Interviewer: We begin with an 85-residue minibinder against transcription elongation factor 1 homolog from Protostomia, possibly just one domain of it.

The target: MGRRKSKRKPPPKKKLTEPLAEQFNCPFCSYNSSCEVKMDKRRNLAKITCRVCQEDFKTIIHYLSEPIDVYNDWIDMCEAKN

The starting design: PSRKTDRKARYKNRRLSLTIHEIFMLRIAIRKGSGKSVRRYKRRIRMLRRLRNRLIREIISLLIEDGAFFEADQVFRYYMRKYHV

Predicted complex (target, then binder):
Amino acid sequence: MGRRKSKRKPPPKKKLTEPLAEQFNCPFCSYNSSCEVKMDKRRNLAKITCRVCQEDFKTIIHYLSEPIDVYNDWIDMCEAKN
Amino acid sequence: PSRKTDRKARYKNRRLSLTIHEIFMLRIAIRKGSGKSVRRYKRRIRMLRRLRNRLIREIISLLIEDGAFFEADQVFRYYMRKYHV
């Protein structure tokens, strides 16, 4: 037997380096990828708007906020009003 | 915050954002679900809520240790209002 055991590399660490989603499904009209987030980190404000039904949501953000955080806040607000 | 602290905090925040989103998806699944799956989903939500709160505290601690008190306060106020962490 001329074959040596190969060293197994450890599996690569999962890294959250992939971009988080920046387009989202509308909770009102259910159109796919119809909602987009605009963030103004200088003013700590963000707005998410559906291009189809024109529903929007504005919220205060923090310096680490990502578009998905604004979407999650919107969905939470919609559920809270139920 | 320093570049190193900012990188660490941003990595934890991305994990936090995905954790919060999974809790939401599980809540939807519970509303549609059947008995056995509902118990499993509720158990996972409890675990994810503990992870969510831990990640929030870790981010704030990183920022405080770096002297980034304004940024730490932003994060604290945002999540305190929502989750009482």

How does the binder sit?

Designer: Every structure and outcome here comes from a computational prediction, with no laboratory measurement behind it. The binder's first helix lies across the target's loop residues Leu16, Leu20, Leu64 and Glu66, then runs along a target helix bearing Asp69, Asn72, Asp76 and Glu79. Its third helix meets the target's Asn44, Asp73 and the loop from Ile61 to Tyr63. The second contributes little beyond a contact with the target's Tyr63.

Interviewer: Each trial mutates the binder and is compared with the best design so far, the incumbent. What does Arg14Leu do?

Designer: It is predicted to diminish binding sharply. In the first helix, Arg14 rests against the target's Leu16 and Leu20 while forming a salt bridge with Glu66. Leucine keeps the hydrophobic contacts but cannot pair with the acid, so the lost bridge is the likely cause.

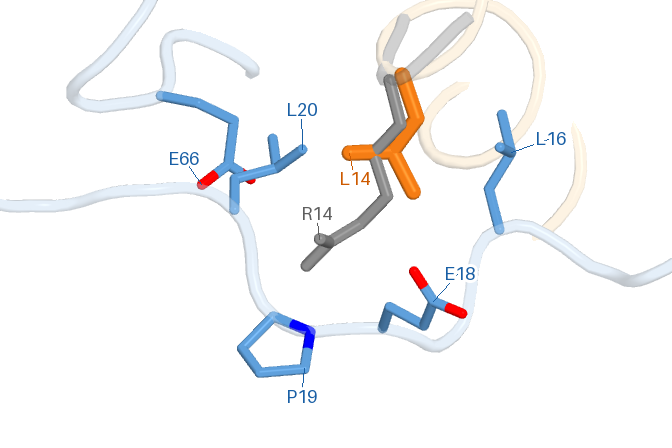
Arg14Leu near the target's Leu16, Leu20 and Glu66, with the old side chain gray, the new one orange and target residues blue. Throughout, dashed lines are the polar contacts of just the one model drawn; only those that persist from model to model count as bonds in the text.

Interviewer: And Tyr79Arg, in the third helix?

Designer: Predicted binding is essentially unchanged. Tyrosine lies against the target's His62 and hydrogen-bonds to it, whereas arginine forms a salt bridge with Asp69. The binder's Ser17 gains a backbone hydrogen bond to Asn72, but its Gln74 lets go of Asn44 and its Val75 of His62. Gains and losses may cancel, and the starting design stays.

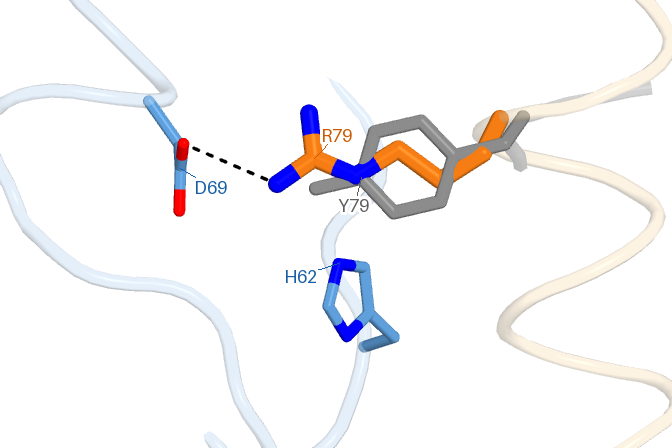
Tyr79Arg with the target's His62 and Asp69.

Interviewer: What about Asp6Leu, early in the first helix?

Designer: No real shift in binding is predicted. Aspartate only grazes the target's Tyr63 and Leu64. Leucine settles against Tyr63, but the binder's Leu63 loses its own contact with that ring, so this looks like an exchange of partners.

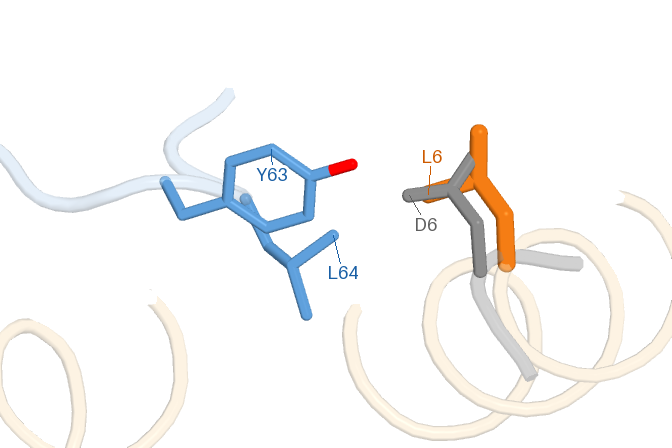
Asp6Leu beside the target's Tyr63 and Leu64.

Interviewer: How does Arg14Val fare?

Designer: This mutation is predicted to diminish binding. The short, branched valine still touches the target's Leu20, but gives up Leu16 and the Glu66 bridge. Both replacements at this position remove the charge and both suffer, which suggests the bridge matters. The contacts don't explain why valine costs less than leucine.

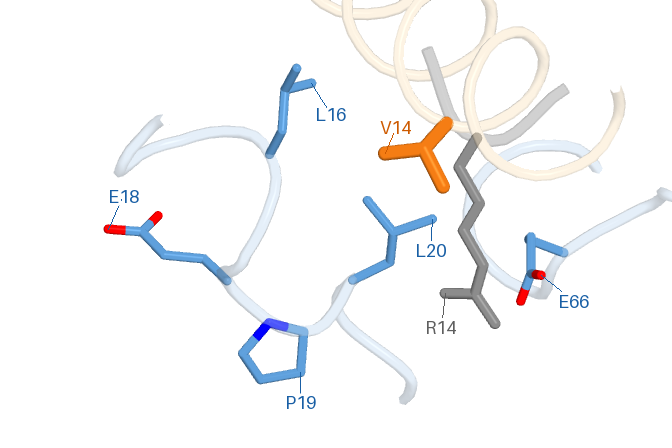
Arg14Val among the target's Leu16, Leu20 and Glu66.

Interviewer: What happens with Glu71Thr?

Designer: It leaves predicted binding about where it is. From the third helix, either side chain leans on the target's Tyr63, so that contact apparently needs no negative charge. Elsewhere, the binder's Leu18 picks up the target's Lys14, while the binder's Arg14 slips off Leu16.

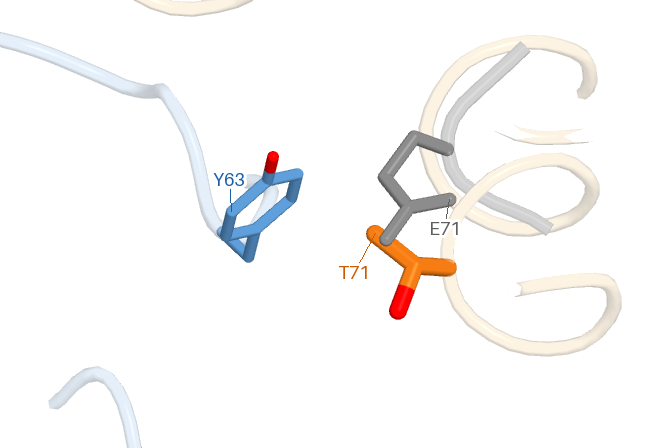
Glu71Thr next to the target's Tyr63.

Interviewer: And Phe24Lys, farther along the first helix?

Designer: Phe24Lys is predicted to boost binding, and it becomes the incumbent. Phenylalanine lies against the target's Ile75 and Glu79. Lysine instead contacts Asn72 and Asp76, forming a salt bridge with Asp76 as the binder's Arg27 loses its own. The gain could come from the charge, or from a slimmer side chain fitting better against this helix.

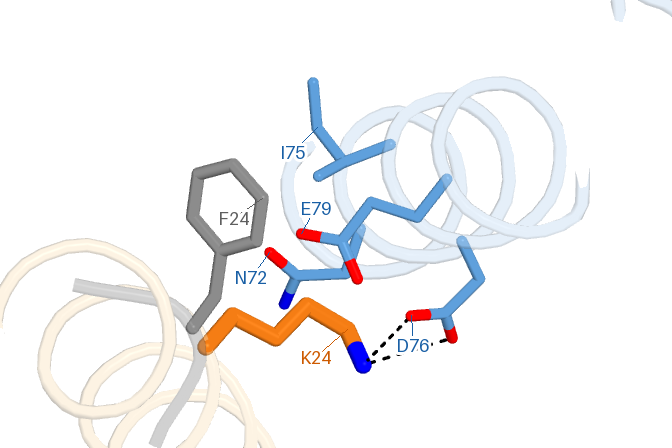
Phe24Lys with the target's Asn72, Ile75, Asp76 and Glu79.

Interviewer: With Lys24 in place, what does Tyr41Lys do?

Designer: Binding is predicted to hold steady. Neither residue at this second-helix position makes lasting contact with the target, which probably explains the indifference.

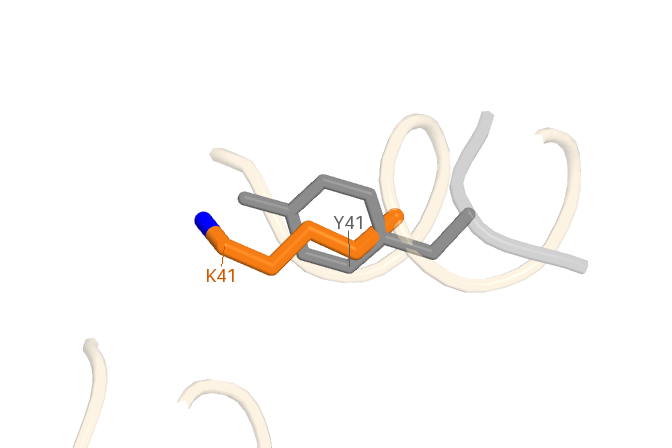
Tyr41Lys, with no target residue near enough to be drawn.

Interviewer: What about Gln74Glu, in the third helix?

Designer: The prediction shows no appreciable change in binding. Glutamine hydrogen-bonds to the target's Asn44 and to the backbone of Tyr63. Glutamate has nearly the same shape and can also accept hydrogen bonds, and it keeps both partners. Gln74 stays.

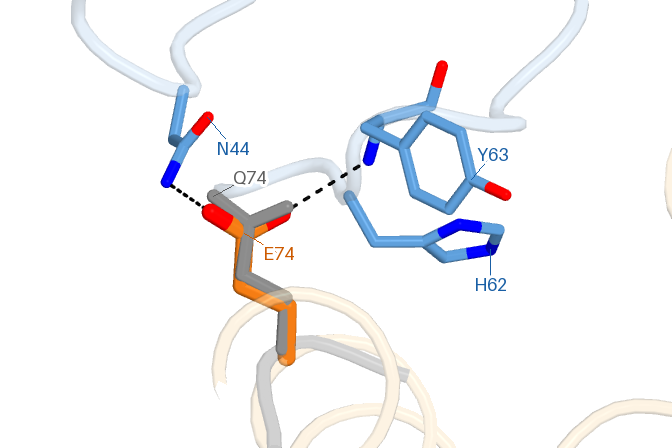
Gln74Glu with the target's Asn44, His62 and Tyr63.

Interviewer: How does Asn13Ser turn out?

Designer: It is predicted to boost binding, so the incumbent now carries Ser13 along with Lys24. In the first helix, asparagine touches the target's Leu64 and hydrogen-bonds to its backbone. Serine keeps the touch without the bond, and the binder's His21 and Lys24 lose some packing on Asn72 and Asp76, respectively. Those losses don't account for an improvement. A smaller residue may sit more comfortably against the loop, but that is conjecture.

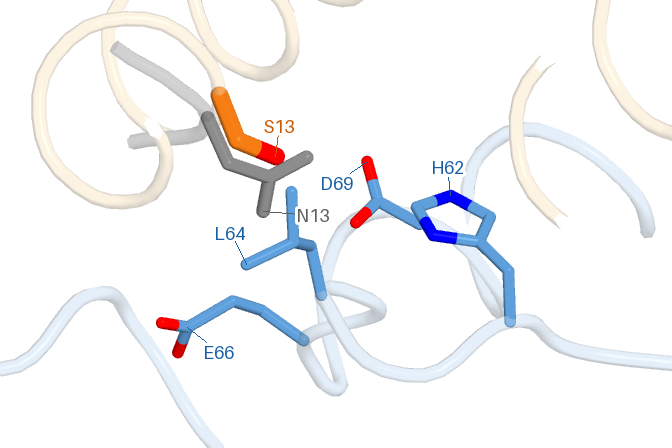
Asn13Ser near the target's His62, Leu64, Glu66 and Asp69.

Interviewer: What does Gln74Glu do in this new background?

Designer: Once again, predicted binding scarcely moves. The hydrogen bonds to the target's Asn44 and Tyr63 backbone persist, and the added charge brings no evident benefit.

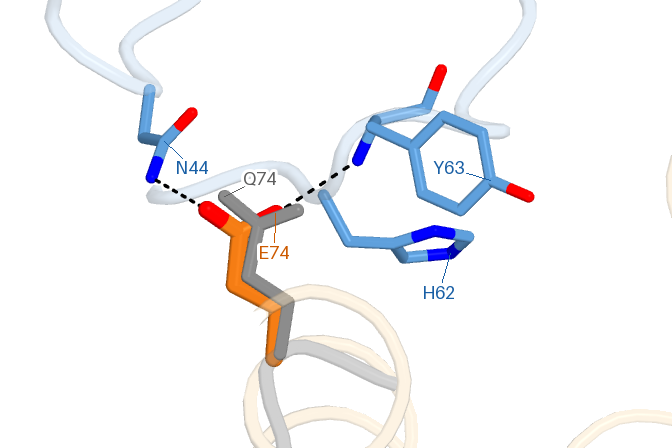
Gln74Glu beside the target's Asn44, His62 and Tyr63.

Interviewer: And Gln74Met at the same position?

Designer: It is predicted to leave binding much the same. Methionine gives up glutamine's hydrogen bonds and lies against the target's His62 and Tyr63 rings instead. Either those bonds are worth little or the nonpolar packing makes up for them.

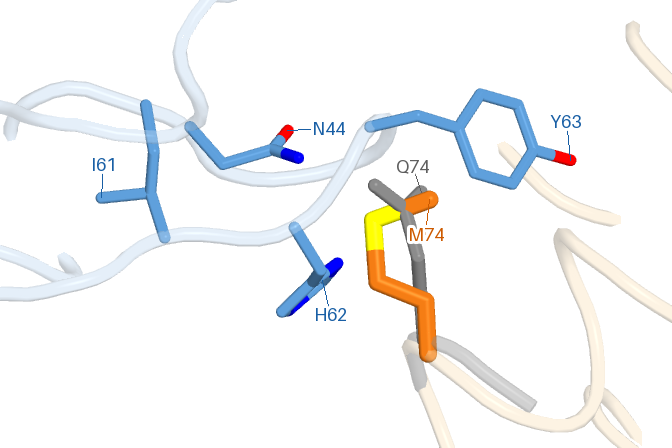
Gln74Met with the target's Asn44, Ile61, His62 and Tyr63.

Interviewer: What comes of Arg27Leu, in the first helix?

Designer: No meaningful difference in binding is predicted. In the incumbent, Arg27 forms a salt bridge with the target's Glu79, while leucine finds no stable partner. This bridge seems dispensable, in contrast to Arg14's, perhaps because an exposed ion pair gains little over contact with water. Arg27 remains.

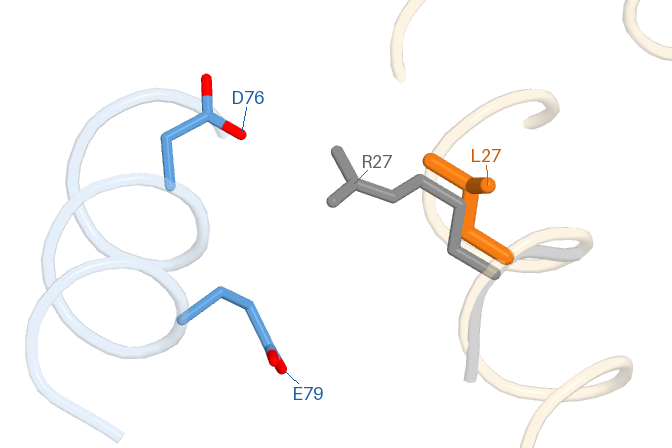
Arg27Leu opposite the target's Asp76 and Glu79.

Interviewer: What about Glu71Lys?

Designer: Predicted binding stays level despite the charge reversal. Lysine rests on the target's Tyr63, just as glutamate and threonine do, so the ring seems to accept varied neighbors here.

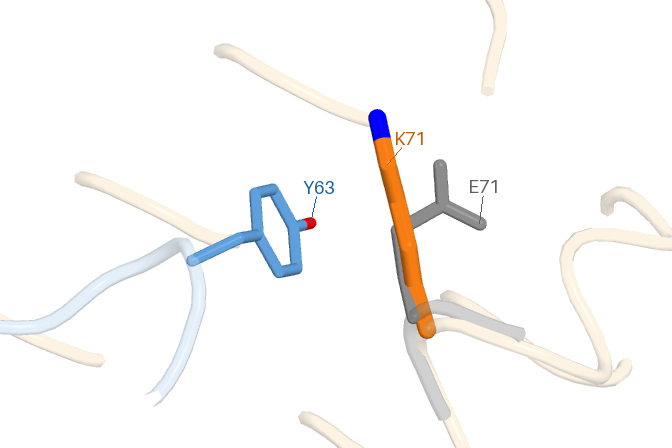
Glu71Lys against the target's Tyr63.

Interviewer: How does Lys24Leu compare?

Designer: Leucine is predicted to boost binding, and this design takes over as the incumbent. By this stage, lysine touches the target's Asn72 and Ile75 and bridges to Asp76. Leucine nestles against Asn72 and Asp76, while the binder's Arg27 switches its bridge from Glu79 to Asp76 and Ser17 gains a backbone hydrogen bond to Asn72.

So position 24 evidently needs no charge. Lysine and leucine both reach Asn72 and both outdo phenylalanine, which points to fit. Leucine may have the further advantage of leaving Asp76 to Arg27.

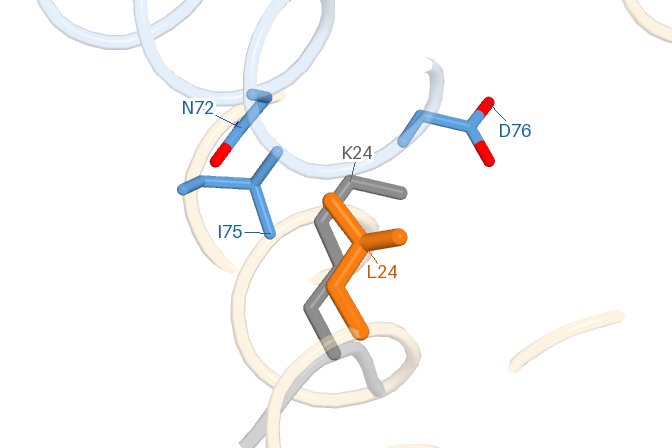
Lys24Leu with the target's Asn72, Ile75 and Asp76.

Interviewer: On top of Ser13 and Leu24, what does Ile59Phe do?

Designer: It has little effect on predicted binding. From the second helix, isoleucine just brushes the target's Leu64. The larger phenylalanine reaches both His62 and Leu64, and the contacts don't reveal why that brings no gain.

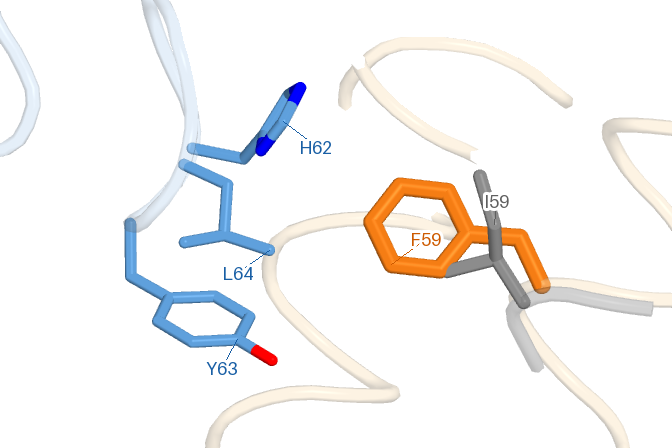
Ile59Phe near the target's His62, Tyr63 and Leu64.

Interviewer: And Arg15Phe?

Designer: Binding is predicted to be about equal. Arginine's hydrocarbon stem and phenylalanine's ring each lie against the target's Leu16. Unlike its first-helix neighbor Arg14, Arg15 has no salt bridge to lose, which may be why it is replaceable.

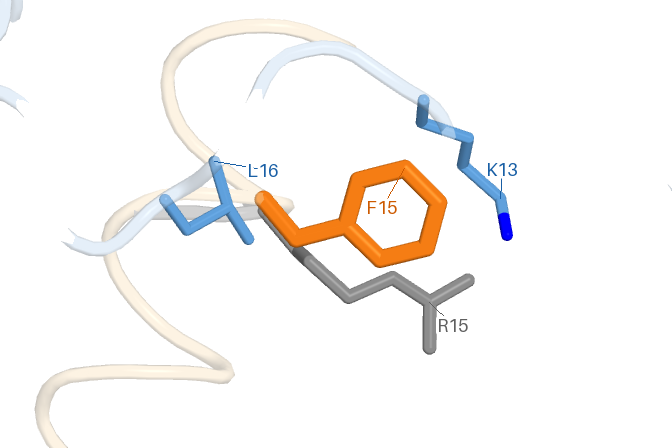
Arg15Phe beside the target's Lys13 and Leu16.

Interviewer: What happens with Leu63Tyr, in the binder's second helix?

Designer: The net effect on predicted binding is negligible. Leucine touches the target's Tyr63, and the new tyrosine adds the target's Leu64. The binder's Arg10 also gains a hydrogen bond to the Leu64 backbone and a salt bridge with Glu66. However, its Gln74 loses Asn44, and its Asp6 replaces Pro1 against the target's Tyr63. The interface seems to rearrange without tightening.

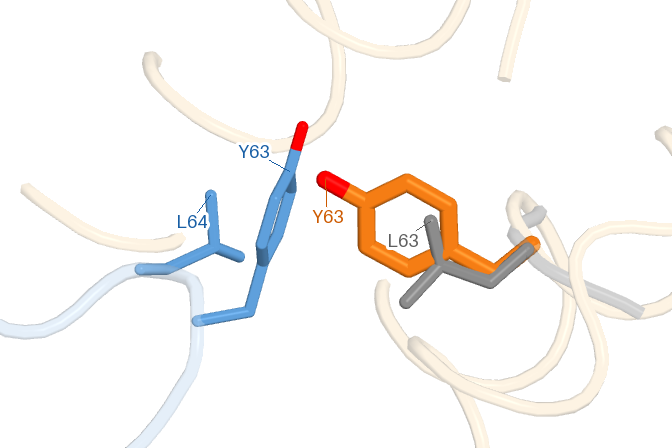
The binder's Leu63Tyr with the target's Tyr63 and Leu64.

Interviewer: What about Arg10Lys, in the first helix?

Designer: It is predicted neither to boost nor to diminish binding noticeably. Arginine lies on the target's Leu64 but brings its positive charge close to Lys41. Lysine avoids that encounter, yet only skims Leu64 and Glu66, while the binder's Arg14 gains a hydrogen bond to the target's Glu18 backbone. Reduced repulsion may be offset by reduced packing.

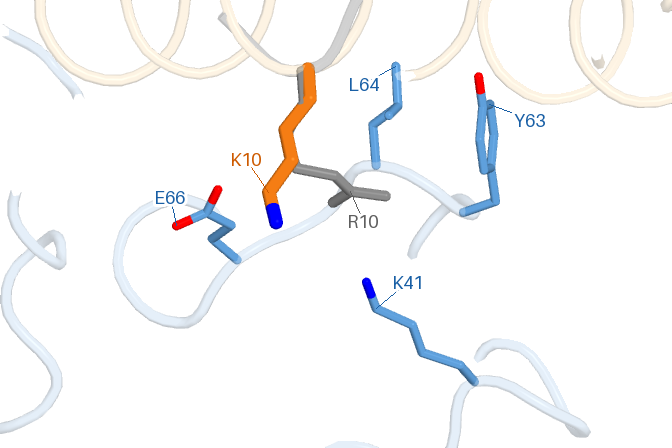
Arg10Lys near the target's Lys41, Leu64 and Glu66.

Interviewer: And Tyr78Arg, in the third helix?

Designer: Predicted binding comes out similar, and the incumbent stands. Tyrosine covers the target's Ile61 and His62 and hydrogen-bonds to Asp73. Arginine keeps His62 and forms a salt bridge with Asp73, but leaves Ile61, and the binder's Gln74 loses its hydrogen bonds. The new charge pair plausibly just compensates.

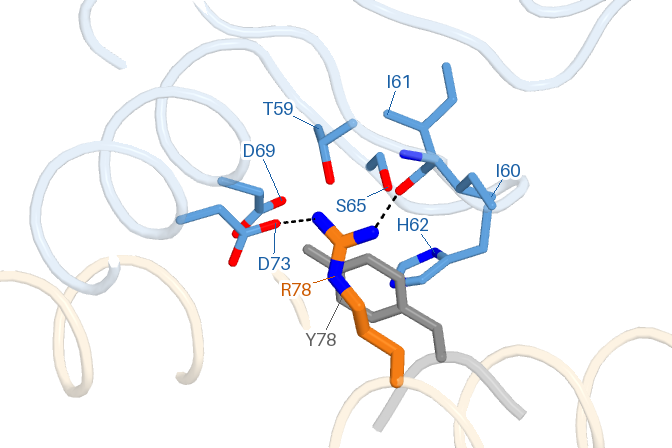
Tyr78Arg with the target's Ile61, His62 and Asp73.

Interviewer: Which design is best overall?

Designer: The one carrying Asn13Ser + Phe24Leu, reached by way of Lys24. Together these mutations are predicted to boost binding greatly over the start, and the modelled interface is a confident one.

Its sequence: PSRKTDRKARYKSRRLSLTIHEILMLRIAIRKGSGKSVRRYKRRIRMLRRLRNRLIREIISLLIEDGAFFEADQVFRYYMRKYHV

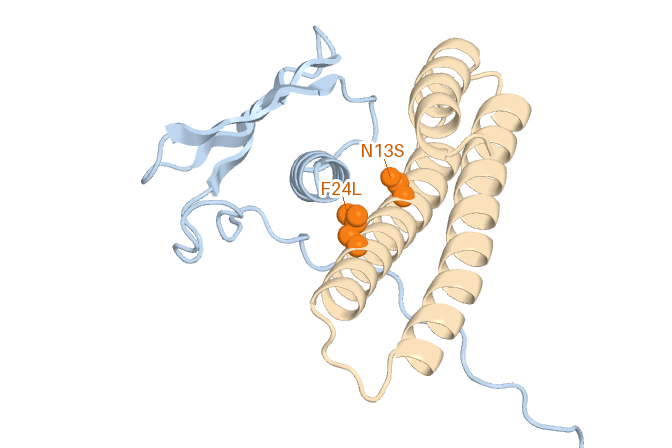
The final complex, with the target pale blue, the binder pale orange and the side chains that differ from the start as orange spheres.

Interviewer: So what does this target want from a binder?

Designer: The predictions favor a first helix with arginine at position 14, covering the target's Leu16 and Leu20 and pairing with Glu66. They prefer a small serine to asparagine at 13, against the target's Leu64. At 24, against the target's Asn72 and Asp76, leucine does best, followed by lysine and then phenylalanine. The binder's Ser17 and His21 hydrogen-bond to that same target helix, and its Arg31 and Lys82 pair with Glu79 and Asp73, though no trial tests those positions.

The third helix, around the target's His62 and Tyr63, is more permissive. Taken one at a time, binder position 71 accepts either charge, 74 takes polar or nonpolar side chains, and 78 and 79 each take tyrosine or arginine.

The predictions argue against trading Arg14 for a hydrophobic residue or keeping phenylalanine at 24. They also give no reward for extra bulk at binder positions 59 and 63, so an added contact should not be assumed to make a better design.